# Antibody Fv variants against cerato-platanin

The target is cerato-platanin from Ceratocystis fimbriata f. sp. platani.

Target sequence: VSISYDPIYAADLSMGSVACSNGDHGLMAQYPTLGEVPGFPNVGGIPDIAGWDSPSCGTCWKVTIPNGNSIFIRGVDSGRGGFNVNPTAFTKLVGSTEAGRVDNVNYVQVDLSNCINGAN

Starting Fv, numbered sequentially along each chain: VH: QVQLVQSGAEVKKPGASVKVSCKASGYTFTSLEIHWVRQAPGQGLEWMGYIYPGSGKTKYAQNFQDRVTMTRDTSISTAYMELSRLRSDDTAVYYCARIEQGPYRPLGFVYWGQGTTVTVSS VL: DIVMSQSPSSLSASVGDRVTITCKSSQSVYYQSYGINLLAWYQQKPGKSPKLLIYWASNRASGVPDRFSGSGSGTDFTLTISSLQPEDFATYYCQQSYRNKTFGQGTKLEIK

Here is the predicted structure of the unmutated complex.
Amino acid sequence: VSISYDPIYAADLSMGSVACSNGDHGLMAQYPTLGEVPGFPNVGGIPDIAGWDSPSCGTCWKVTIPNGNSIFIRGVDSGRGGFNVNPTAFTKLVGSTEAGRVDNVNYVQVDLSNCINGAN
Amino acid sequence: QVQLVQSGAEVKKPGASVKVSCKASGYTFTSLEIHWVRQAPGQGLEWMGYIYPGSGKTKYAQNFQDRVTMTRDTSISTAYMELSRLRSDDTAVYYCARIEQGPYRPLGFVYWGQGTTVTVSS
Amino acid sequence: DIVMSQSPSSLSASVGDRVTITCKSSQSVYYQSYGINLLAWYQQKPGKSPKLLIYWASNRASGVPDRFSGSGSGTDFTLTISSLQPEDFATYYCQQSYRNKTFGQGTKLEIK
């Protein structure tokens, strides 16, 4: 899959605007804005969230790019077949936003503590 | 049917506060944001902020941040907007509006209250 | 905040005319993850609450006549009324929802 970024994933984004909003698996009741999600700014759309109220909402993923750098991303939105993350998280992983996207990334679900405890 | 019914018109003096109510019916009150939008006479629409009734969490537009308070009472499905330290230029119609959730993204504001006229005069 | 600029501020047109109203945002309102523009159009008649016409730049809301259409992307958006009717006398507002909400200043449409 690929990873890219989207400026919309800022601290003040309402959780009502993303796939992990209300519903049984949503995060909106606990974290009304994206900035309140434990793990911010390392958040975004992930492949395993297909749409609204996915069982994969709030899960943590280790994303590794071809050069071996990695980051932990907490899923809050659909990535529509890839990762689409906060620009700060993308810059930390890639070095800048100039590339726009990186192809051929590896990813695996990991324990949530990796996203929350700042293991980045 | 979804309805938002607002409290009646208010006349206030400068320096006072006003609290407008918005009673919701026809849906689960705690599940969707309630936004507040005002319109001064002859002017355009101005977004003031929202409350998510499920948690009580709010977000305010920057120019109202220090004067507005949005609250709710989930037992009577009612949202409130209070504006303090009123000035003559706060004279406006105040609307509540509910965010409309599409299949996977919000659409905008489909349901609006009827509006509450607030007049601030000395 | 994202500033929304509408043009023109007002216009007069005859029944049957094609009318276009433009809206420009100070920054992109494109939600890349979903491929949609977070831009809506509202109609407001005197003494009434606003009515949603168009969402996501180009989708008509339920019950809106197909003479209303929206187009554009990123920062530049257009509302078109293909054959103006007498009931279309109103003020029209664009609104972005990319970062908070902000409305354009409005375009007053008068029917000759």

All structures and binding changes here come from computation, not from measurement.

## The surface around target Asp6 and Asp77

The first variant, heavy-chain Q101E+R105G with light-chain Y34F, is predicted to destabilize the complex. In the starting design, heavy-chain Arg105 forms a salt bridge with target Asp77, and light-chain Tyr34 hydrogen-bonds to the same residue. Removing the charge and the hydroxyl may leave that acid short of partners, but the variant has no reliable pose in which to check. The starting design remains the current lead.

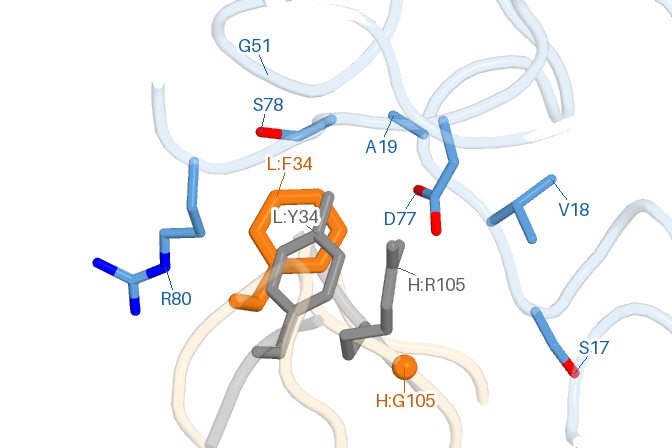
Light-chain Y34F and heavy-chain R105G near target Ser17, Asp77 and Arg80, with old side chains gray, new ones orange and target residues blue. The close-ups each come from a single predicted structure, whose polar contacts are dashed; the description keeps to bonds found in a majority of the models.

With heavy-chain S55T+Q101H and light-chain Y34Q, computed binding goes up sharply. Where light-chain Tyr34 laid its ring against the target, Gln34 hydrogen-bonds to target Asp77 and Ser78 and, through its backbone, Arg80. A flexible amide plausibly suits this polar loop. Both heavy-chain positions move beyond glancing contact: Thr55 rests on target Pro32, and His101 bonds to the backbone of target Gly16. The swaps share the credit and all carry forward.

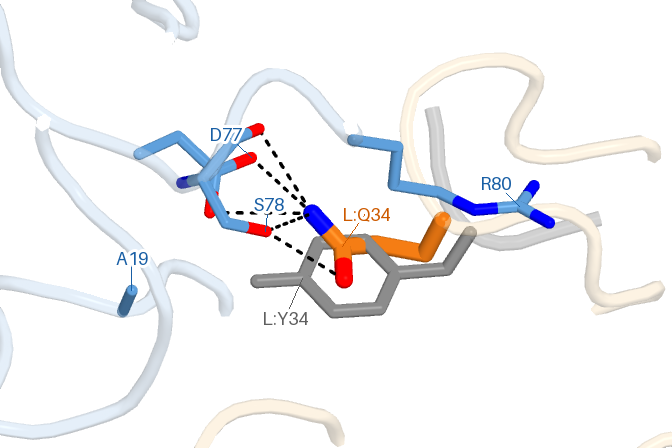
Light-chain Y34Q beside target Asp77, Ser78 and Arg80.

Adding heavy-chain L32Y+K57H and light-chain Q32I is predicted to stabilize the complex. Light-chain Ile32 keeps the backbone hydrogen bond to target Asp6 and now also fits against it. Heavy-chain Tyr32 brushes target Asn22, which gains a bond from the heavy-chain Ser31 backbone, while heavy-chain His57 takes over lysine's contact with target Pro32. These small adjustments may add up, and the variant becomes the current lead.

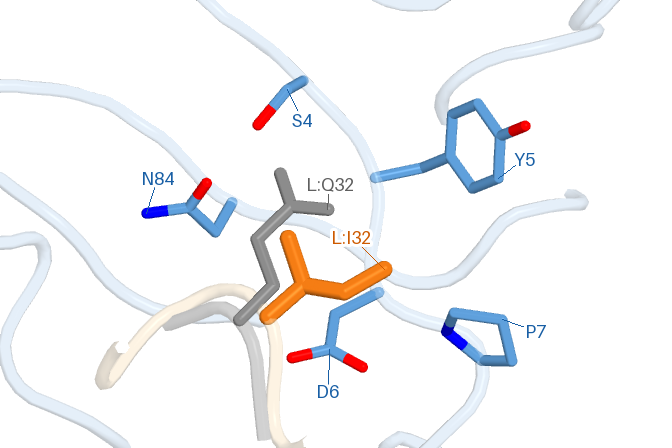
Light-chain Q32I beside target Ser4, Asp6 and Pro7.

Heavy-chain Y32Q+P103V with light-chain Y98M is predicted to be very harmful. No dependable pose emerges. In the lead, the two heavy-chain residues only graze the target, whereas light-chain Tyr98 lies against target Ile8 and bonds to its backbone. Methionine has neither ring nor hydroxyl, making it a likely but unproven cause.

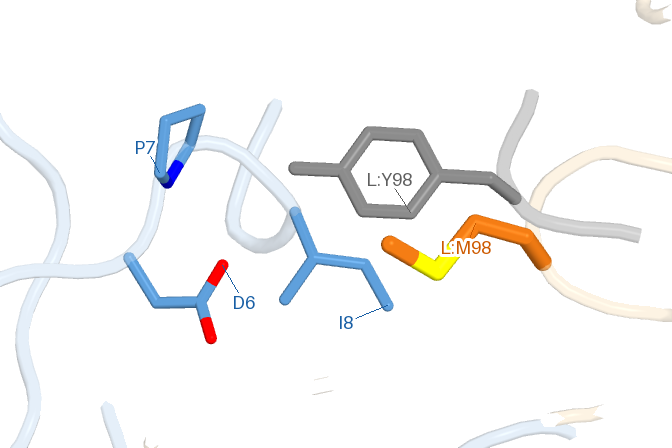
Light-chain Y98M near target Asp6, Pro7 and Ile8.

## The loops around target Pro32 and Ser17

Heavy-chain T55W with light-chain L38Y sends computed binding far down. Heavy-chain Trp55 trades threonine's contact with target Ala29 for bonds to the target backbone at Ala29 and Gln30. Light-chain Tyr38 reaches the backbone of target Ser17, but light-chain Tyr31 loses its own bond there, and heavy-chain Glu33 leaves target Met28. The larger rings may make their contacts by displacing more useful ones.

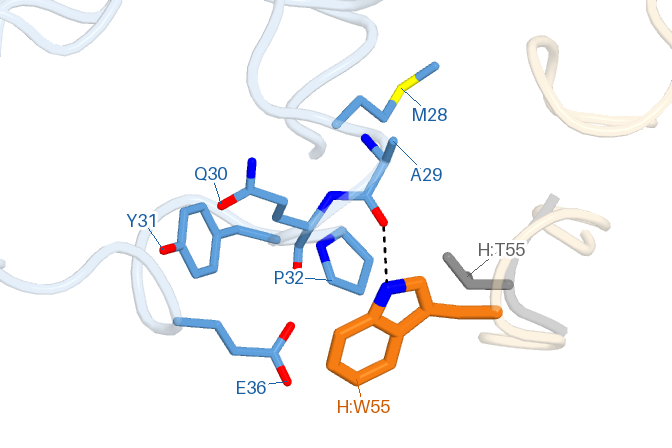
Heavy-chain T55W beside target Ala29, Gln30 and Pro32.

Next, heavy-chain T55V+R105N with light-chain Y31I is predicted to be harmful. Light-chain Ile31 still meets target Ile8 but cannot supply tyrosine's hydrogen bonds to target Ser17 and Asp77. Heavy-chain Asn105 bonds to the target Ser17 backbone but gives up the Asp77 salt bridge, and heavy-chain Val55 shifts to target Pro32. Lost pairing with the target's acid is a plausible cost.

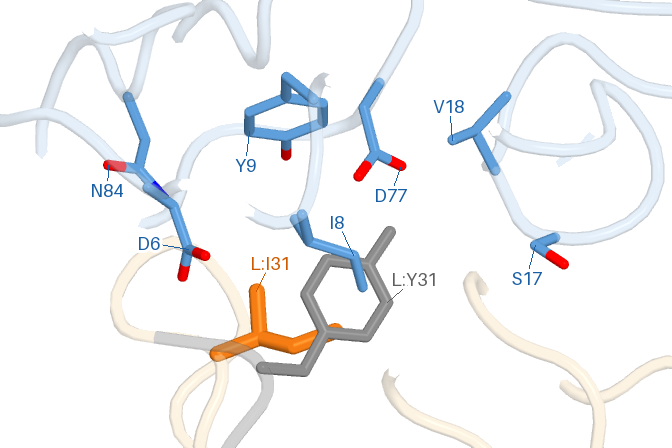
Light-chain Y31I among target Ile8, Ser17 and Asp77.

The combination of heavy-chain H57K and light-chain Q34Y+R99S is predicted to destabilize the complex severely. Its placement on the target is uncertain. Two swaps restore starting residues, one of them removing the light-chain glutamine that bonds to target Ser78. The third removes light-chain Arg99, here a partner of the target Pro7 backbone. Their effects cannot be separated.

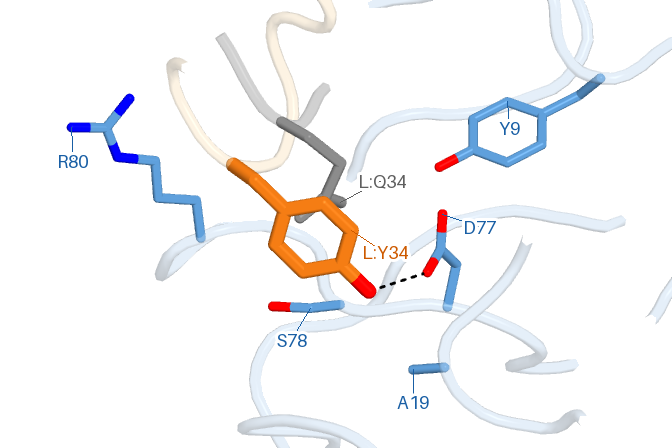
Light-chain Q34Y near target Asp77, Ser78 and Arg80.

For heavy-chain H101G+R105V with light-chain Y31R, computed binding goes down steeply. Light-chain Arg31 reproduces much of tyrosine's role and forms a salt bridge with target Asp77. However, heavy-chain Val105 loses arginine's links to target Val18, Asp77 and Ser78, and heavy-chain Gly101 makes no lasting contact. Supplying the positive charge from another position apparently does not compensate.

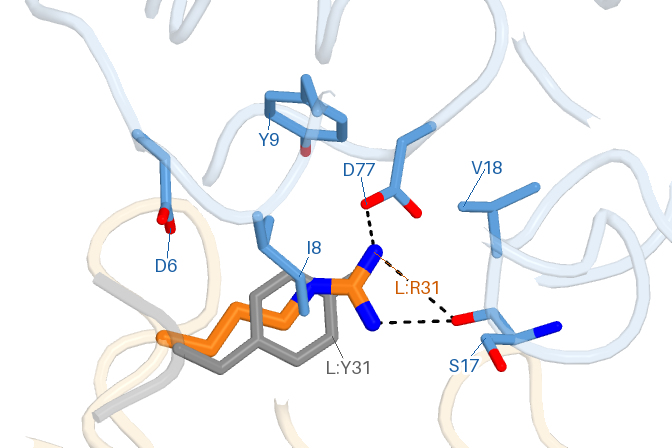
Light-chain Y31R among target Ile8, Ser17 and Asp77.

## Heavy-chain CDR-H3 and the loops beside it

Heavy-chain G108T+V110L is predicted to be helpful. Neither position holds a contact with the target before or after, so the effect is probably indirect, perhaps through firmer support for CDR-H3. Elsewhere in that loop, heavy-chain His101 settles against target Gly16 and Met28, and heavy-chain Pro103 against target Trp52. Both swaps join the current lead.

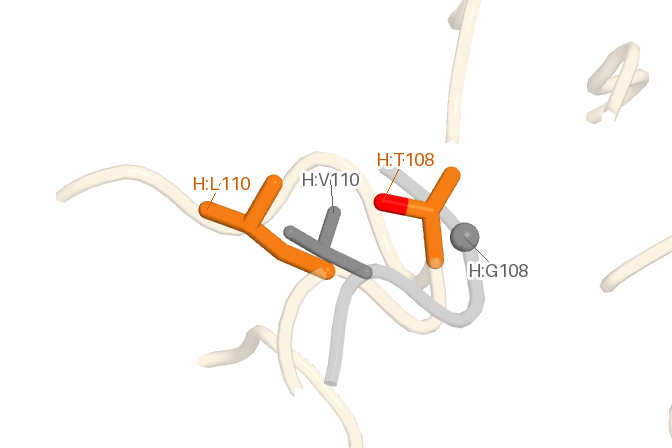
Heavy-chain G108T+V110L, with no target residue near enough to draw.

With heavy-chain P106H and light-chain Y31R+I32G, computed binding goes down. Light-chain Arg31 again pairs with target Asp77. Light-chain Gly32 retains backbone bonding to target Asp6 but loses isoleucine's close fit, and may loosen the loop. Heavy-chain position 106 stays off the target, although neighboring Arg105 loses its bond to the target Val18 backbone.

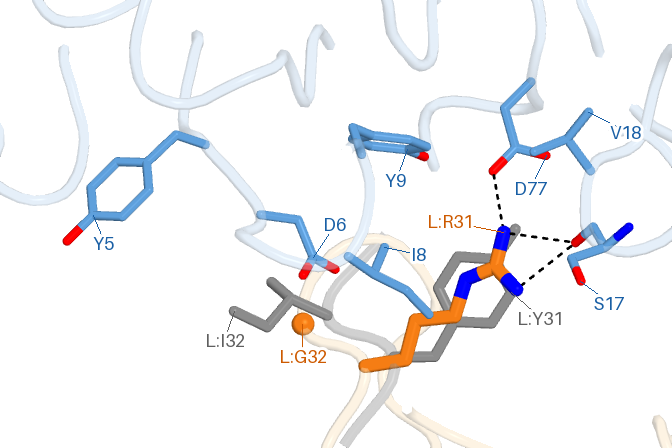
Light-chain Y31R+I32G near target Asp6, Ile8 and Asp77.

The heavy-chain pair Y50I+T55G is predicted to destabilize the complex. Glycine leaves nothing to cover target Ala29 and Pro32, and isoleucine drops tyrosine's faint contact with target Ser14 and Thr33. Heavy-chain Tyr52 picks up contacts in this area, but they seem insufficient, and the salt bridge from heavy-chain Lys59 to target Asp12 also disappears.

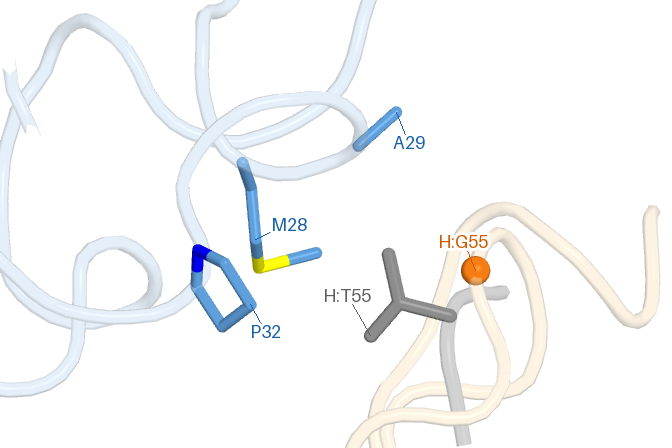
Heavy-chain T55G beside target Met28, Ala29 and Pro32.

Heavy-chain Y50Q+L107Y with light-chain K101S is predicted to be harmless, with no clear gain. Heavy-chain Tyr107 sits against target Ser17 as leucine did and adds a bond to its backbone, while heavy-chain Arg105 loses one there, possibly an even trade. The other two positions have little or no target contact either way. The lead is unchanged.

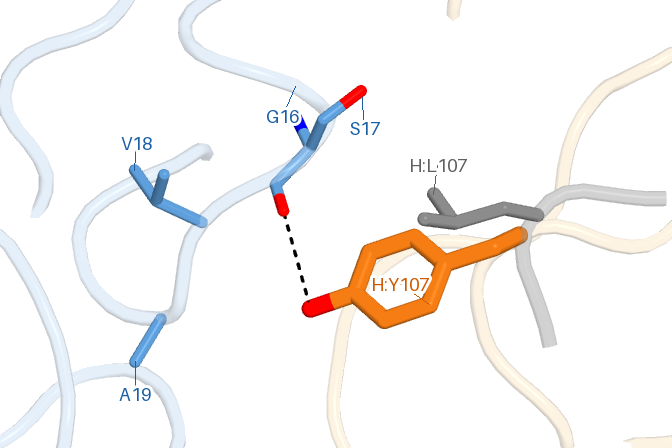
Heavy-chain L107Y beside target Gly16, Ser17 and Val18.

Combining heavy-chain T55F+R105K with light-chain S33Y is predicted to be very harmful. The variant finds no trustworthy pose. In the lead, light-chain Ser33 nestles against target Tyr9 and Asn84 and hydrogen-bonds to target Asp6, Tyr9 and Arg80. A tyrosine ring may be too large for that niche, though the heavy-chain swaps could contribute.

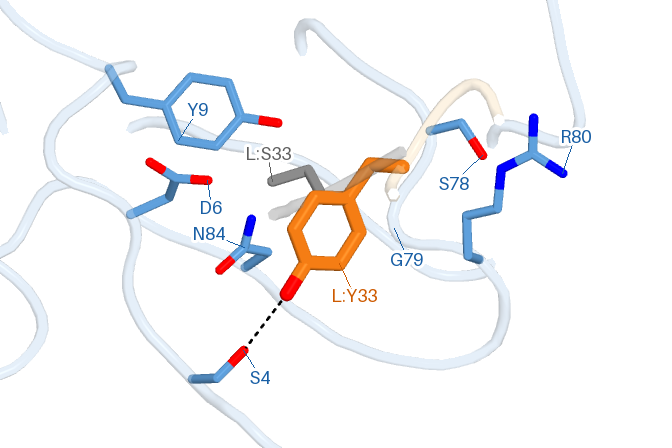
Light-chain S33Y among target Asp6, Tyr9, Arg80 and Asn84.

Heavy-chain T55L+H57Y with light-chain Y31A brings computed binding down. Heavy-chain Leu55 spreads further along the target from Ala29 to Pro32, and heavy-chain Tyr57 preserves histidine's contacts. Light-chain Ala31, however, only skims target Ile8 and cannot reach target Ser17 or Asp77. That loss probably outweighs the wider heavy-chain contact.

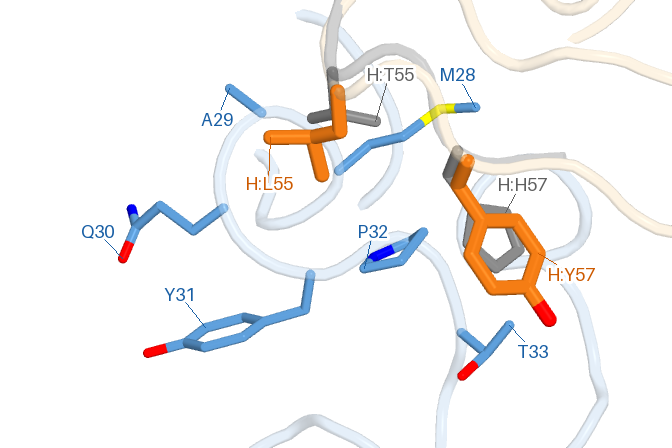
Heavy-chain T55L+H57Y along target Ala29, Gln30, Pro32 and Thr33.

Heavy-chain P103V with light-chain R99H leaves computed binding about level. Valine meets target Trp52 as proline did, suggesting that this swap alone does not explain its earlier variant's result. Light-chain His99 keeps the bond to the target Ile8 backbone and exchanges the salt bridge for close contact with target Asp12 and Leu13. Neither swap is carried forward.

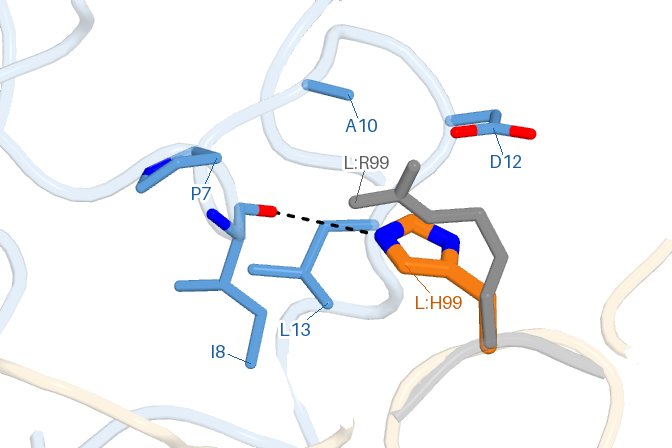
Light-chain R99H near target Ile8, Asp12 and Leu13.

## Where CDR-L1 and CDR-H3 meet the target

The variant with heavy-chain H57L+G102L and light-chain Y31T is predicted to destabilize the complex greatly. Light-chain Thr31 has a hydroxyl but seems too short to deliver it to target Ser17 or Asp77. Heavy-chain Leu57 loses target Thr33. Heavy-chain Leu102 lacks even glycine's light contacts and may distort CDR-H3, where Pro103 parts from target Trp52.

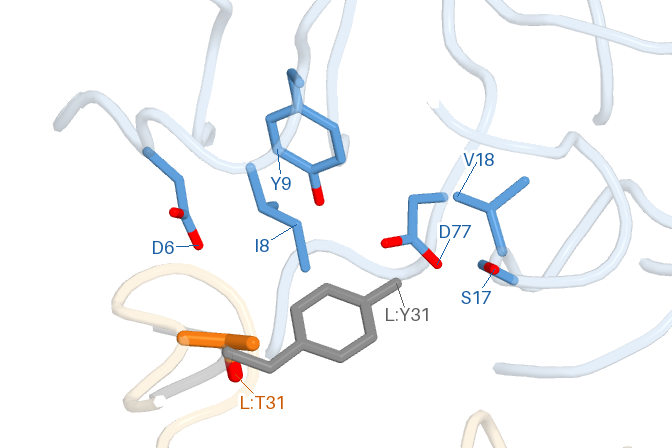
Light-chain Y31T among target Ile8, Ser17 and Asp77.

After heavy-chain S31N+L107T and light-chain Q34T, computed binding goes down sharply. Light-chain Thr34 loses glutamine's hydrogen bonds to target Ser78 and Arg80, and heavy-chain Thr107 only grazes target Ser17, where leucine fit closely. Both threonines may lack the necessary reach. Heavy-chain Asn31 preserves the backbone bond to target Asn22.

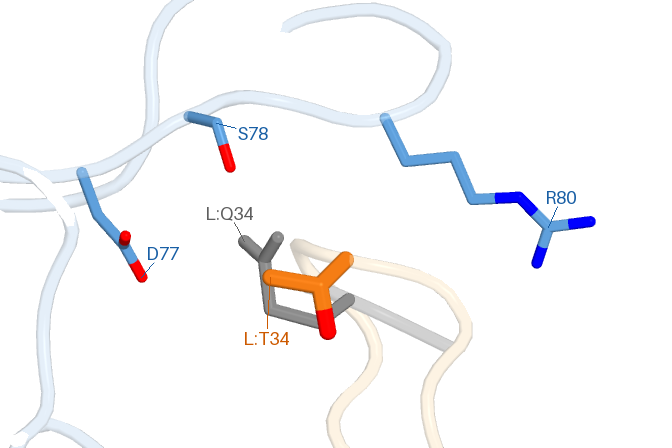
Light-chain Q34T beside target Asp77, Ser78 and Arg80.

Heavy-chain I99F+R105G+P106Q is predicted to be harmless, roughly matching the current lead without replacing it. Glycine gives up all of arginine's contacts, including the salt bridge to target Asp77, and heavy-chain Gln106 adds none. Heavy-chain Phe99 brushes target Gly16 and Ser17, while heavy-chain His101 and Gly102 gain bonds to the target Gly16 backbone. These may compensate, so the arginine appears dispensable in some settings.

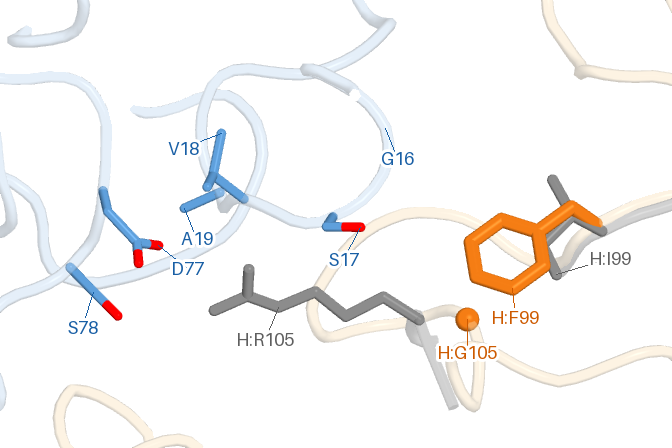
Heavy-chain I99F+R105G near target Gly16, Ser17 and Asp77.

Heavy-chain H101D+R105S with light-chain S33D is predicted to be very harmful. No credible pose results. The swaps remove the histidine lying against target Gly16 and Met28, the arginine paired with target Asp77, and the serine bonded to target Asp6. Adding negative charge near these target acids could cause repulsion.

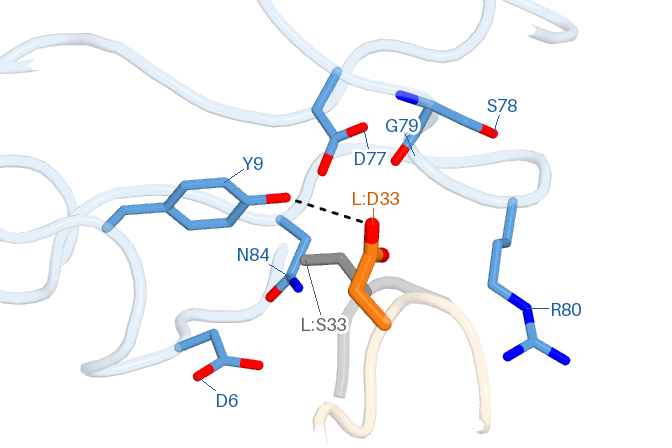
Light-chain S33D among target Asp6, Tyr9, Asp77 and Arg80.

## The whole interface

The best design overall carries heavy-chain L32Y+S55T+K57H+Q101H+G108T+V110L and light-chain Q32I+Y34Q. Its computed binding is far above that of the start, and its interface is predicted with confidence.

Final Fv sequence: VH: QVQLVQSGAEVKKPGASVKVSCKASGYTFTSYEIHWVRQAPGQGLEWMGYIYPGTGHTKYAQNFQDRVTMTRDTSISTAYMELSRLRSDDTAVYYCARIEHGPYRPLTFLYWGQGTTVTVSS VL: DIVMSQSPSSLSASVGDRVTITCKSSQSVYYISQGINLLAWYQQKPGKSPKLLIYWASNRASGVPDRFSGSGSGTDFTLTISSLQPEDFATYYCQQSYRNKTFGQGTKLEIK

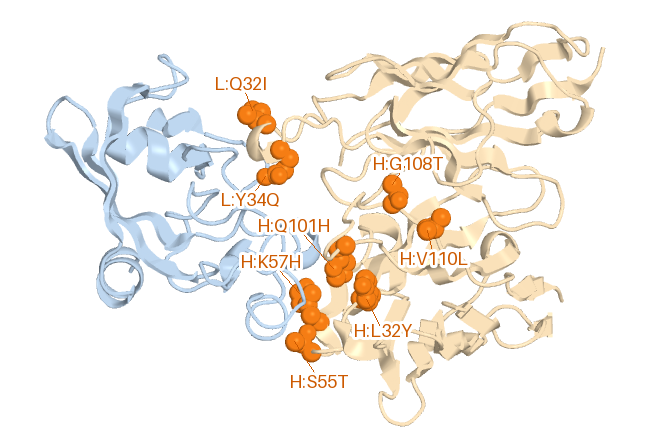
The final complex, with the target pale blue, the binder pale orange and side chains that differ from the start as orange spheres.

The predictions favor a light chain with well-placed hydrogen-bonding groups. Light-chain Tyr31 spans target Ile8, Ser17 and Asp77, small light-chain Ser33 fits beside target Asp6 and Tyr9, and light-chain Gln34 reaches target Ser78. Every variant replacing one of these lowers computed binding, though always alongside other swaps. Light-chain Ile32 and Tyr98 add close contact with target Asp6 and Ile8, respectively.

In the heavy chain, the predictions favor modestly sized Thr55 and a ring at position 57 over target Pro32, His101 against target Gly16, and leucine or tyrosine at 107 against target Ser17. Heavy-chain Thr108 and Leu110 seem to help together without touching the target. Heavy-chain Glu33, Tyr52 and Lys59 also contact the target but are never varied. The salt bridges from heavy-chain Arg105 and light-chain Arg99 each appear replaceable when other contacts form.

The predictions argue against shortening light-chain positions 31 and 34, putting bulk or negative charge at light-chain 33, and removing the ring at light-chain 98. They also disfavor combinations with an acid at heavy-chain 101, or with glycine or a large aromatic at heavy-chain 55.